Designing a minibinder against a response regulator receiver domain

The target is a response regulator receiver domain-containing protein from Geobacteraceae: MKPDILLVEDNTDEVDLAMRVLAKELPKCRVARVRDGVEAIDYLINRELKVLPKVIFLDLKLPRLNGIEVLRILKSDSRTKSLPVVIMTSSQEQHDVIDCYALGANSYIVKPIDFREYFLVISSIARYWLAFNQPAPQPVWSAA

The starting binder has 63 residues: PISQLPFPVRLRLFIRKLRRIVARNIREAGGRFPLEDFGIFFRMVVKRFIKDDRFERARRARQ

Modelled complex:
Amino acid sequence: MKPDILLVEDNTDEVDLAMRVLAKELPKCRVARVRDGVEAIDYLINRELKVLPKVIFLDLKLPRLNGIEVLRILKSDSRTKSLPVVIMTSSQEQHDVIDCYALGANSYIVKPIDFREYFLVISSIARYWLAFNQPAPQPVWSAA
Amino acid sequence: PISQLPFPVRLRLFIRKLRRIVARNIREAGGRFPLEDFGIFFRMVVKRFIKDDRFERARRARQ
């Protein structure tokens, strides 16, 4: 099954709440979840997936491979560099924002600590990237 | 500076901030506040703070 969103997040409660919001606002949205940066790379690059997700929601503060390292790998690989990567993180550090955009992040969202703002942010970014965004054409695998 | 305080103190200050935000949200909701969902959210945000602090300390130690 092809997911619409790949959520890269190690905190189970974060995942549960995000899925709860998406089920209310975008009930047909298909969400896959991986728990850390190594799993993200396995899912997106090391597996032979025929169809990739429409958007990746990527936390920076991940175990094993952190989100900056994941972003660098994805934006350096011709198979994945055109996939939208939306950073979703608690980090407000200016150097994190600068580094992510320099590496090719498509947007940078600071996770709110206010519930109403959290609901609005999750529903708004999902609707934009899934319903309004015009995706780039998927590249043909060069090794073929 | 807050970053120089011991972790238990930083956590206590963060929880105080969260309680003020929740109180504001309850007042603004006008009595239709979904208490169970906010309880889950509150726990989630506290867990996020704890993990963030651990992550940032580890990152700074690599300087």
């Amino acid at each position: 099954m092809k997911p619409d969103i790949l959520l890269v997040e190690d905190n189970t409660d974060e995942v549960d709440l995000a899925m709860r919001v998406l089920a209310k606002e975008l009930p047909k949205c298909r969400v896959a979840r991986v728990r850390d940066g190594v799993e993200a790379i396995d899912y997106l690059i090391n597996r032979e997936l025929k169809v990739l997700p429409k958007v990746i929601f990527l936390d920076l503060k991940l175990p094993r491979l952190n989100g900056i390292e994941v972003l660098r790998i994805l934006k350096s690989d011709s198979r994945t560099k055109s996939l939208p990567v939306v950073i979703m993180t608690s980090s407000q550090e200016q150097h994190d924002v600068i580094d992510c955009y320099a590496l090719g992040a498509n947007s940078y969202i600071v996770k709110p600590i206010d519930f109403r703002e959290y609901f609005l942010v999750i529903s708004s970014i999902a609707r934009y990237w899934l319903a309004f965004n015009q995706p780039a054409p998927q590249p043909v695998w060069s090794a073929a | 500076p807050i970053s120089q305080l011991p972790f238990p103190v930083r956590l206590r200050l963060f929880i105080r901030k969260l309680r003020r935000i929740v109180a504001r949200n309850i007042r603004e909701a006008g009595g239709r506040f979904p208490l169970e969902d906010f309880g889950i959210f509150f726990r989630m945000v506290v867990k996020r703070f704890i993990k963030d602090d651990r992550f940032e300390r580890a990152r700074r130690a690599r300087q």

The binder meets the site with two helices. The first lies against the target's Ile113, Asp114 and Arg116. The second runs from the target's Arg20 and Phe115, across Leu17 and Tyr118, past the acidic Asp13, Glu14 and Asp10, and on to Lys61 and Asp96.

All structures, and all verdicts on whether binding improves, declines or holds, come from computation rather than experiment. Each design is made from and compared with the template, meaning the best binder so far. Substitutions always refer to the binder.

The first design carries F55Y, and predicted affinity is essentially unchanged. Phe55, on the second helix, rests against the target's Lys61 and Asn66. Tyrosine keeps the contact with Lys61, loses Asn66 and finds no hydrogen bond for its hydroxyl. The template stays as it is.

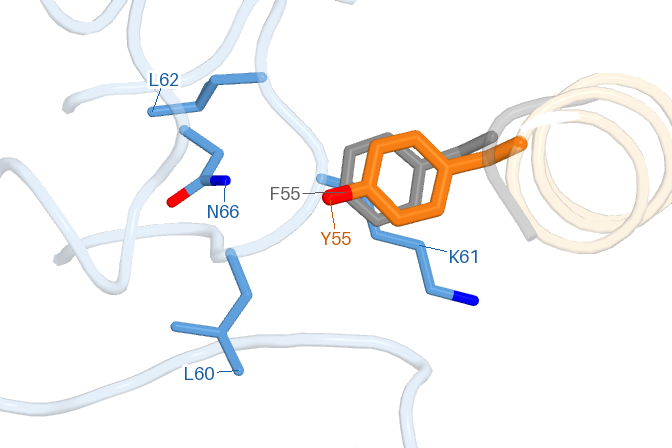
F55Y beside the target's Lys61 and Asn66, with the old side chain gray, the new one orange and target residues blue. Dashes in these pictures mark polar contacts in a single prediction; some don't hold up in repeat predictions, and the text doesn't count them.

E56Q leaves predicted affinity about level. The binder's Glu56 forms a salt bridge with the target's Lys61 but also sits near the like-charged Asp96. Neutral glutamine has neither interaction and only grazes the target's Glu93. The lost attraction and the relieved repulsion may cancel, and Glu56 is retained.

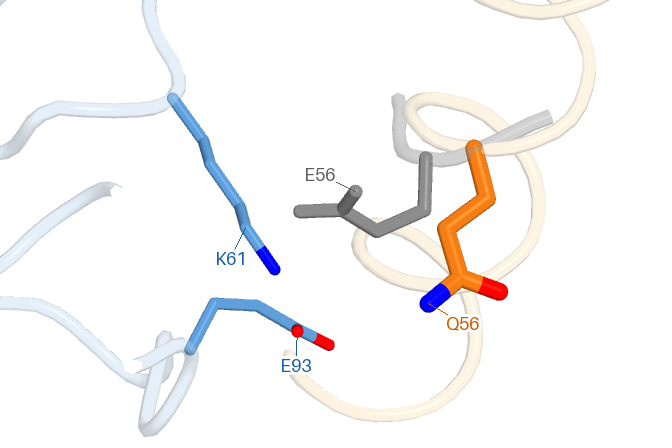
E56Q with the target's Lys61 and Glu93.

With R48N, predicted affinity is higher. Arg48, midway along the second helix, pairs with the target's Glu14 and hydrogen-bonds to the backbone of Pro112, but it also presses against the positive Lys111. The shorter, neutral asparagine hydrogen-bonds to Asn11 and Glu14 instead. Nearby, the binder's Met44 gains a backbone hydrogen bond to Asn11, and Ile40 reaches Leu17. Removing a bulky, repelled charge probably lets the helix settle. This design becomes the template.

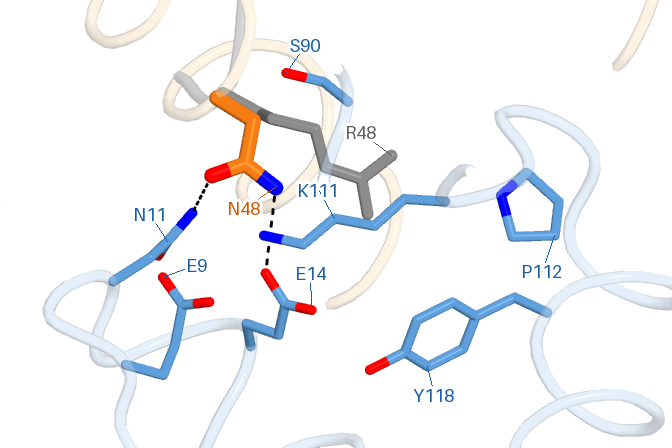
R48N among the target's Asn11, Glu14, Lys111 and Pro112.

Combining M44R, N48V and R59Q makes predicted affinity much lower. No reliable bound arrangement emerges, so only the old contacts can guide us. Met44 lies against the target's Asp13, Glu14 and Tyr118, Asn48 supplies the hydrogen bonds just gained, and Arg59 pairs with Asp96. Valine's side chain cannot hydrogen-bond and glutamine cannot form a salt bridge, but the blame cannot be divided. None is kept.

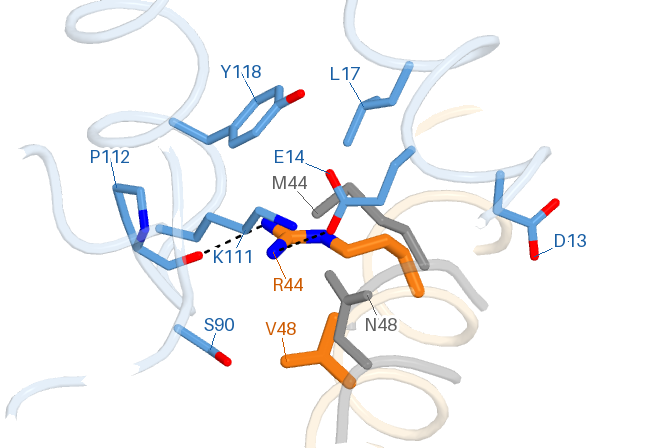
M44R and N48V near the target's Asp13, Glu14 and Tyr118.

The pair K17T and F38N gives higher predicted affinity. On the first helix, Lys17 touches the target's Ile113, whereas threonine has no steady partner. On the second, Phe38 packs against the target's Phe115, which asparagine hardly reaches. The binder's Asn25 gains a hydrogen bond to Arg116 but loses one to the Phe115 backbone, and Arg24 loses its salt bridge to Asp114. These contacts do not explain the gain. Both substitutions enter the template.

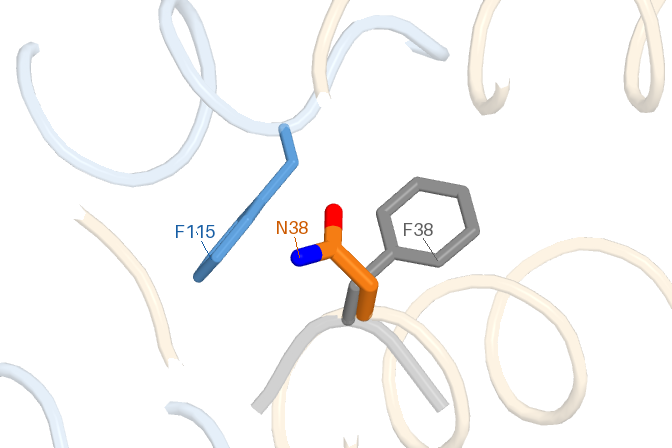
F38N beside the target's Phe115.

Next come I2L, F33H and N38F, and predicted affinity is higher. Position 2 makes no steady target contact with either side chain. In the loop between the helices, His33 lies against the target's Phe115 and Phe119, as Phe33 did. The restored Phe38 packs against Phe115 again, while the binder's Arg24 regains Asp114 and Asn25 returns from Arg116 to the Phe115 backbone. Better enclosure of Phe115 is a plausible cause, though no substitution is isolated. All three are carried forward.

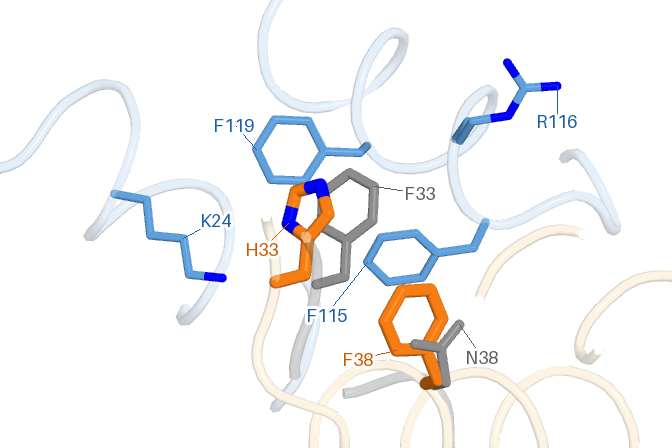
F33H and N38F around the target's Phe115 and Phe119.

Predicted affinity is far lower with N25K, E28F and M44Y, and the complex cannot be modelled with confidence. In the template, Asn25 hydrogen-bonds to the target's Asp114 and the Phe115 backbone, and Glu28 pairs with Arg116. The substitutions put a positive charge near that arginine, remove its acidic partner and set a rigid ring in place of Met44. Any of these could matter, and the template stands.

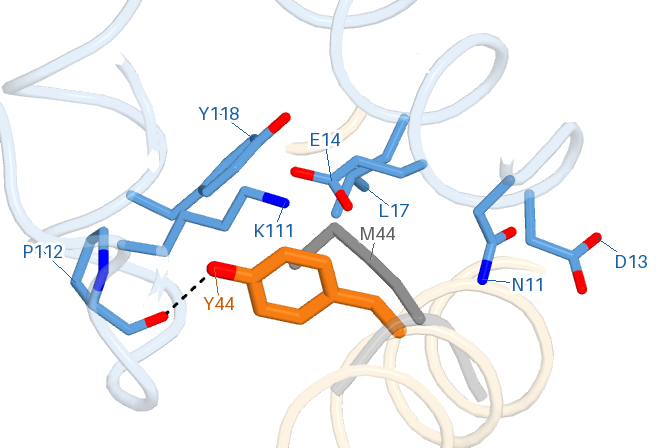
M44Y among the target's Asn11, Asp13, Glu14 and Tyr118.

F38Q, K51N and D52N together yield much lower predicted affinity. Gln38 scarcely meets the target's Phe115. The template's Lys51 forms salt bridges with the target's Glu9, Asp10 and Asp59, while Asn51 keeps only the hydrogen bond to the Lys61 backbone. At position 52, a salt bridge to Lys61 and a hydrogen bond to Ser90 give way to a hydrogen bond to Lys61. Lost charge pairing and lost packing may both contribute, and the design is set aside.

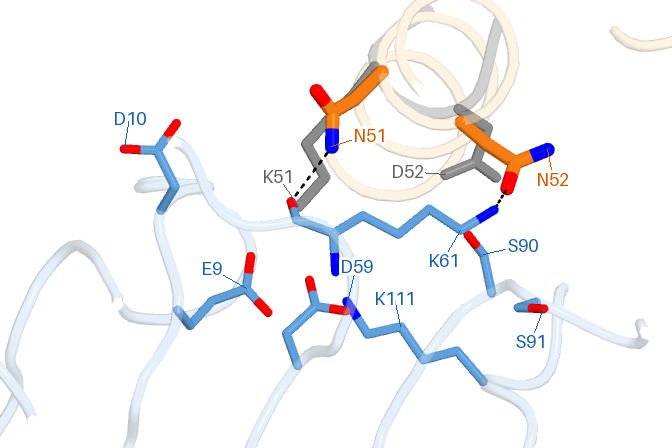
K51N and D52N with the target's Glu9, Asp10, Asp59 and Lys61.

For F41W alone, predicted affinity is much lower. Phe41 sits at the center of the hydrophobic patch, touching the target's Leu17, Ile113, Asp114, Phe115 and Tyr118. Tryptophan keeps Leu17 and Phe115 and hydrogen-bonds to the Ile113 backbone, but gives up the other packing. The binder's Asn25 also loses its hydrogen bonds to Asp114 and Phe115. The larger ring seems to fit poorly and disturb its neighbors, so Phe41 stays.

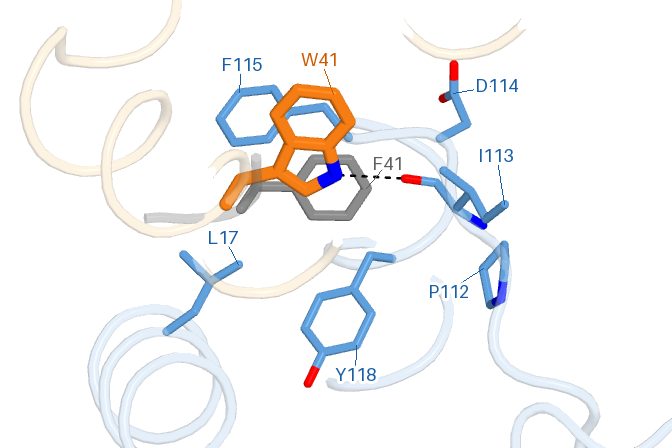
F41W among the target's Leu17, Ile113, Phe115 and Tyr118.

I21V also gives far lower predicted affinity. Ile21, on the first helix, packs against the target's Ile113 and Asp114. Valine, smaller by one carbon, only brushes them, and the binder's Phe14 loses Ile113 too. A chemically conservative substitution can be costly when, as seems likely here, the original side chain just spans the gap. Ile21 is kept.

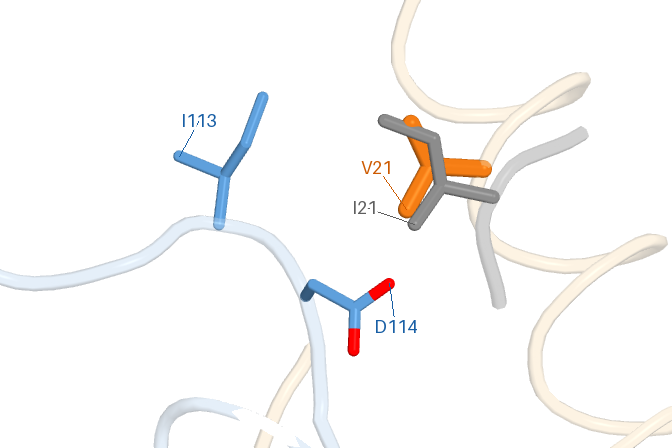
I21V facing the target's Ile113 and Asp114.

With F38W, K51R and D52M, the result is much lower predicted affinity. Trp38 still meets the target's Phe115, although the binder's Asp37 no longer does. Arg51 keeps the salt bridges to Glu9 and Asp59 but misses Asp10. Met52 lies against Lys61, Ser90 and Ser91 without aspartate's salt bridge or hydrogen bond. Extra bulk may be a poor exchange for well-placed polar contacts, though the effects cannot be separated. The template is unchanged.

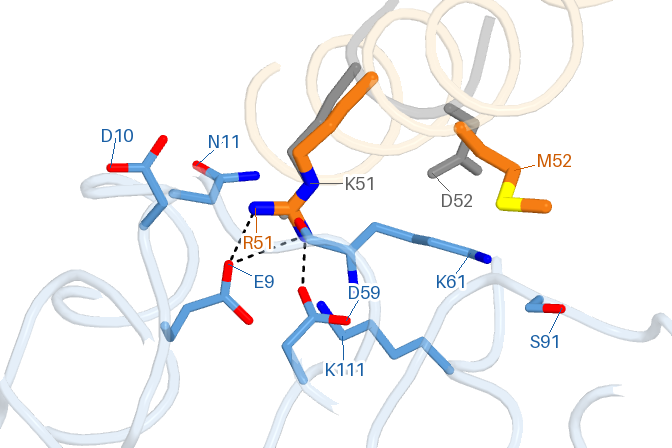
K51R and D52M near the target's Glu9, Asp10, Asp59 and Lys61.

Now M44Y appears by itself, and predicted affinity is far lower, again without a trustworthy bound structure. This substitution is therefore enough to cause a loss like that of the earlier design containing it, which leaves the effects of N25K and E28F unknown. Methionine is flexible and uncharged, and it presumably fits between the target's Asp13, Glu14 and Tyr118 in a way that a rigid ring cannot. Met44 remains.

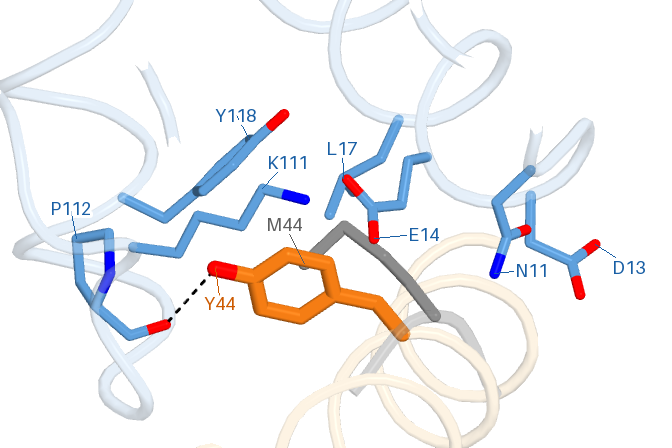
M44Y with the target's Asp13, Glu14, Leu17 and Tyr118.

Pairing F38L with I40V leads to much lower predicted affinity. Leu38 still touches the target's Phe115. Ile40, however, spreads across the target's Asp13, Asp16, Leu17 and Arg20, and valine reaches only Asp13. The binder's Asn25 and Ala29 also stop packing against Phe115 and Arg116, respectively. Both side chains shrink, and either could loosen the fit. Neither is adopted.

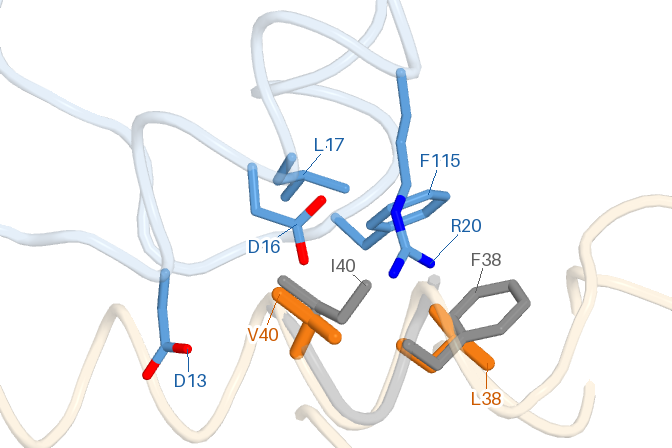
I40V and F38L with the target's Asp13, Leu17, Arg20 and Phe115.

A design bearing L18Y, I21R and H33V has far lower predicted affinity. Tyr18 packs against the target's Ile113 and hydrogen-bonds to its backbone, where leucine made only glancing contact. But Arg21 keeps Ile113 without Asp114, and Val33 keeps Phe115 without Phe119. The binder's Phe14 also loses Ile113, and Arg24 loses its salt bridge. The new hydrogen bond apparently cannot offset these losses, and the template holds.

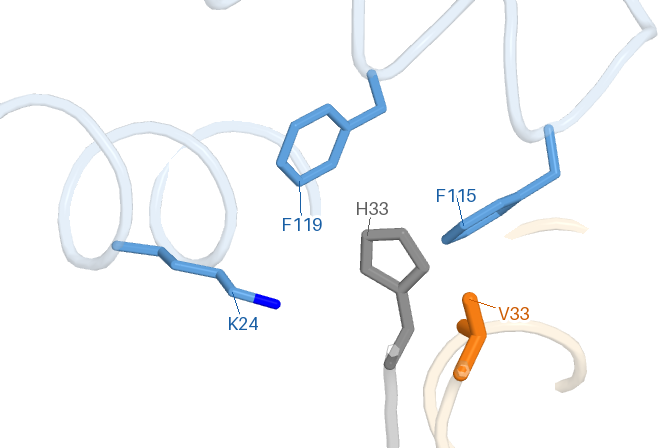
H33V beside the target's Phe115 and Phe119.

Predicted affinity is lower with F38I. Isoleucine still contacts the target's Phe115, but the binder's Ile40 loses Asp16 and Leu17, and Ala29 loses Arg116. Phenylalanine may help position both helices, so Phe38 stays. The preference is not absolute, since the design that introduced Asn38 alongside Thr17 improved on its template.

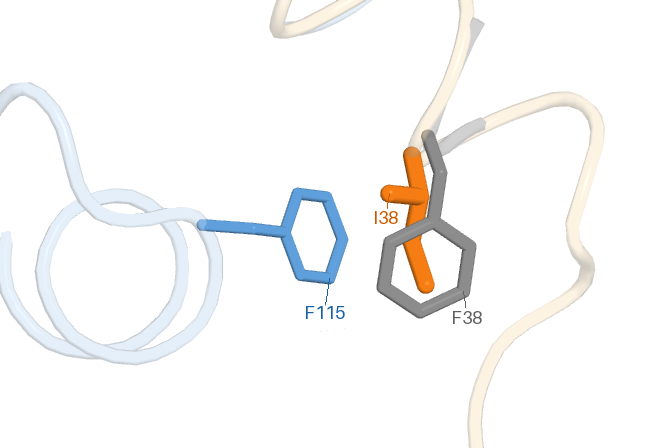
F38I against the target's Phe115.

N25R with R43K results in lower predicted affinity. Lys43 keeps arginine's packing and salt bridge with the target's Asp13. Arg25 forms a salt bridge with Asp114, but loses the hydrogen bond to the Phe115 backbone and sits against the like-charged Arg116. The binder's Ile21 and Arg24 lose contacts with Ile113 and Asp114 as well. This pattern points toward position 25 without proving it. Neither substitution is kept.

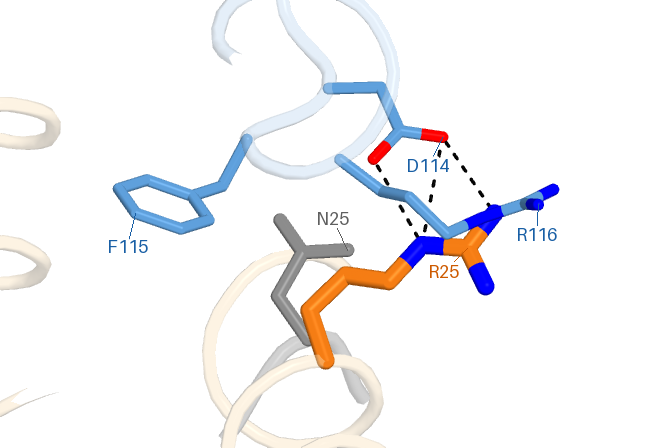
N25R among the target's Asp114, Phe115 and Arg116.

D37Y leaves predicted affinity about the same. Asp37, early in the second helix, touches the target's Leu17 and Phe115 and forms a salt bridge with Arg20. Tyrosine keeps the first two and packs against the arginine instead, while the binder's Glu28 and Ala29 lose Arg116. The added packing may balance these losses. Asp37 is retained.

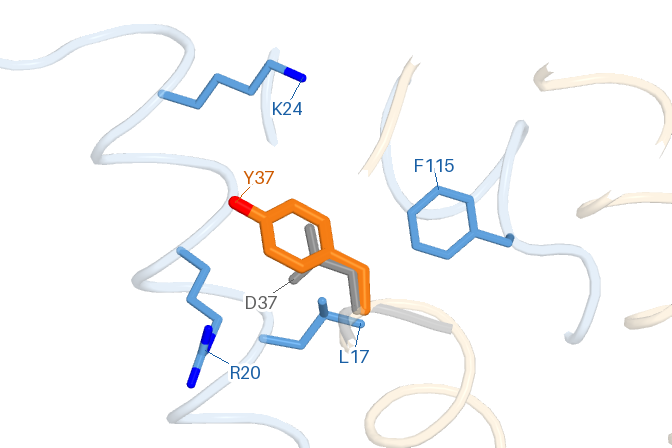
D37Y with the target's Leu17, Arg20, Lys24 and Phe115.

The best design overall is the template that emerged from I2L, F33H and N38F. It differs from the start by I2L, K17T, F33H and R48N, has much higher predicted affinity and forms a confidently modelled interface. Its sequence is: PLSQLPFPVRLRLFIRTLRRIVARNIREAGGRHPLEDFGIFFRMVVKNFIKDDRFERARRARQ

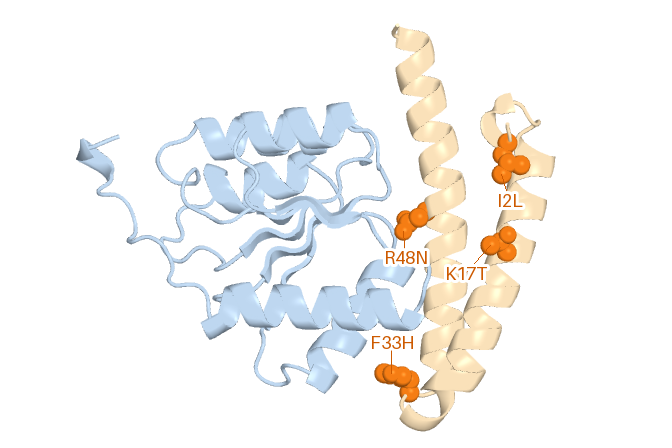
The final complex, with the target pale blue, the binder pale orange and side chains that differ from the start as orange spheres.

For this target, the predictions favor a closely fitted hydrophobic center. On the binder, that means phenylalanine at 41 among the target's Leu17, Ile113, Phe115 and Tyr118, isoleucine at 21 against Ile113, flexible methionine at 44 beside Tyr118, and phenylalanine at 38 against Phe115. Single substitutions support each choice. Isoleucine at 40 and a ring at 33 also look useful, on evidence from combined substitutions only.

Around that center, the predictions favor polar side chains matched to their surroundings. The clearest case is short, neutral asparagine at binder position 48, facing the target's Asn11 and Glu14. Less directly, they support asparagine at 25 for Asp114 and the Phe115 backbone, lysine at 51 for the acidic Glu9, Asp10 and Asp59, and aspartate at 52 for Lys61. Positions 37, 55 and 56 tolerate the substitutions tried. What they disfavor is a bulkier ring at 41 or 44, a shorter side chain at 21, and arginine at 48 beside the target's Lys111 or, probably, at 25 beside Arg116.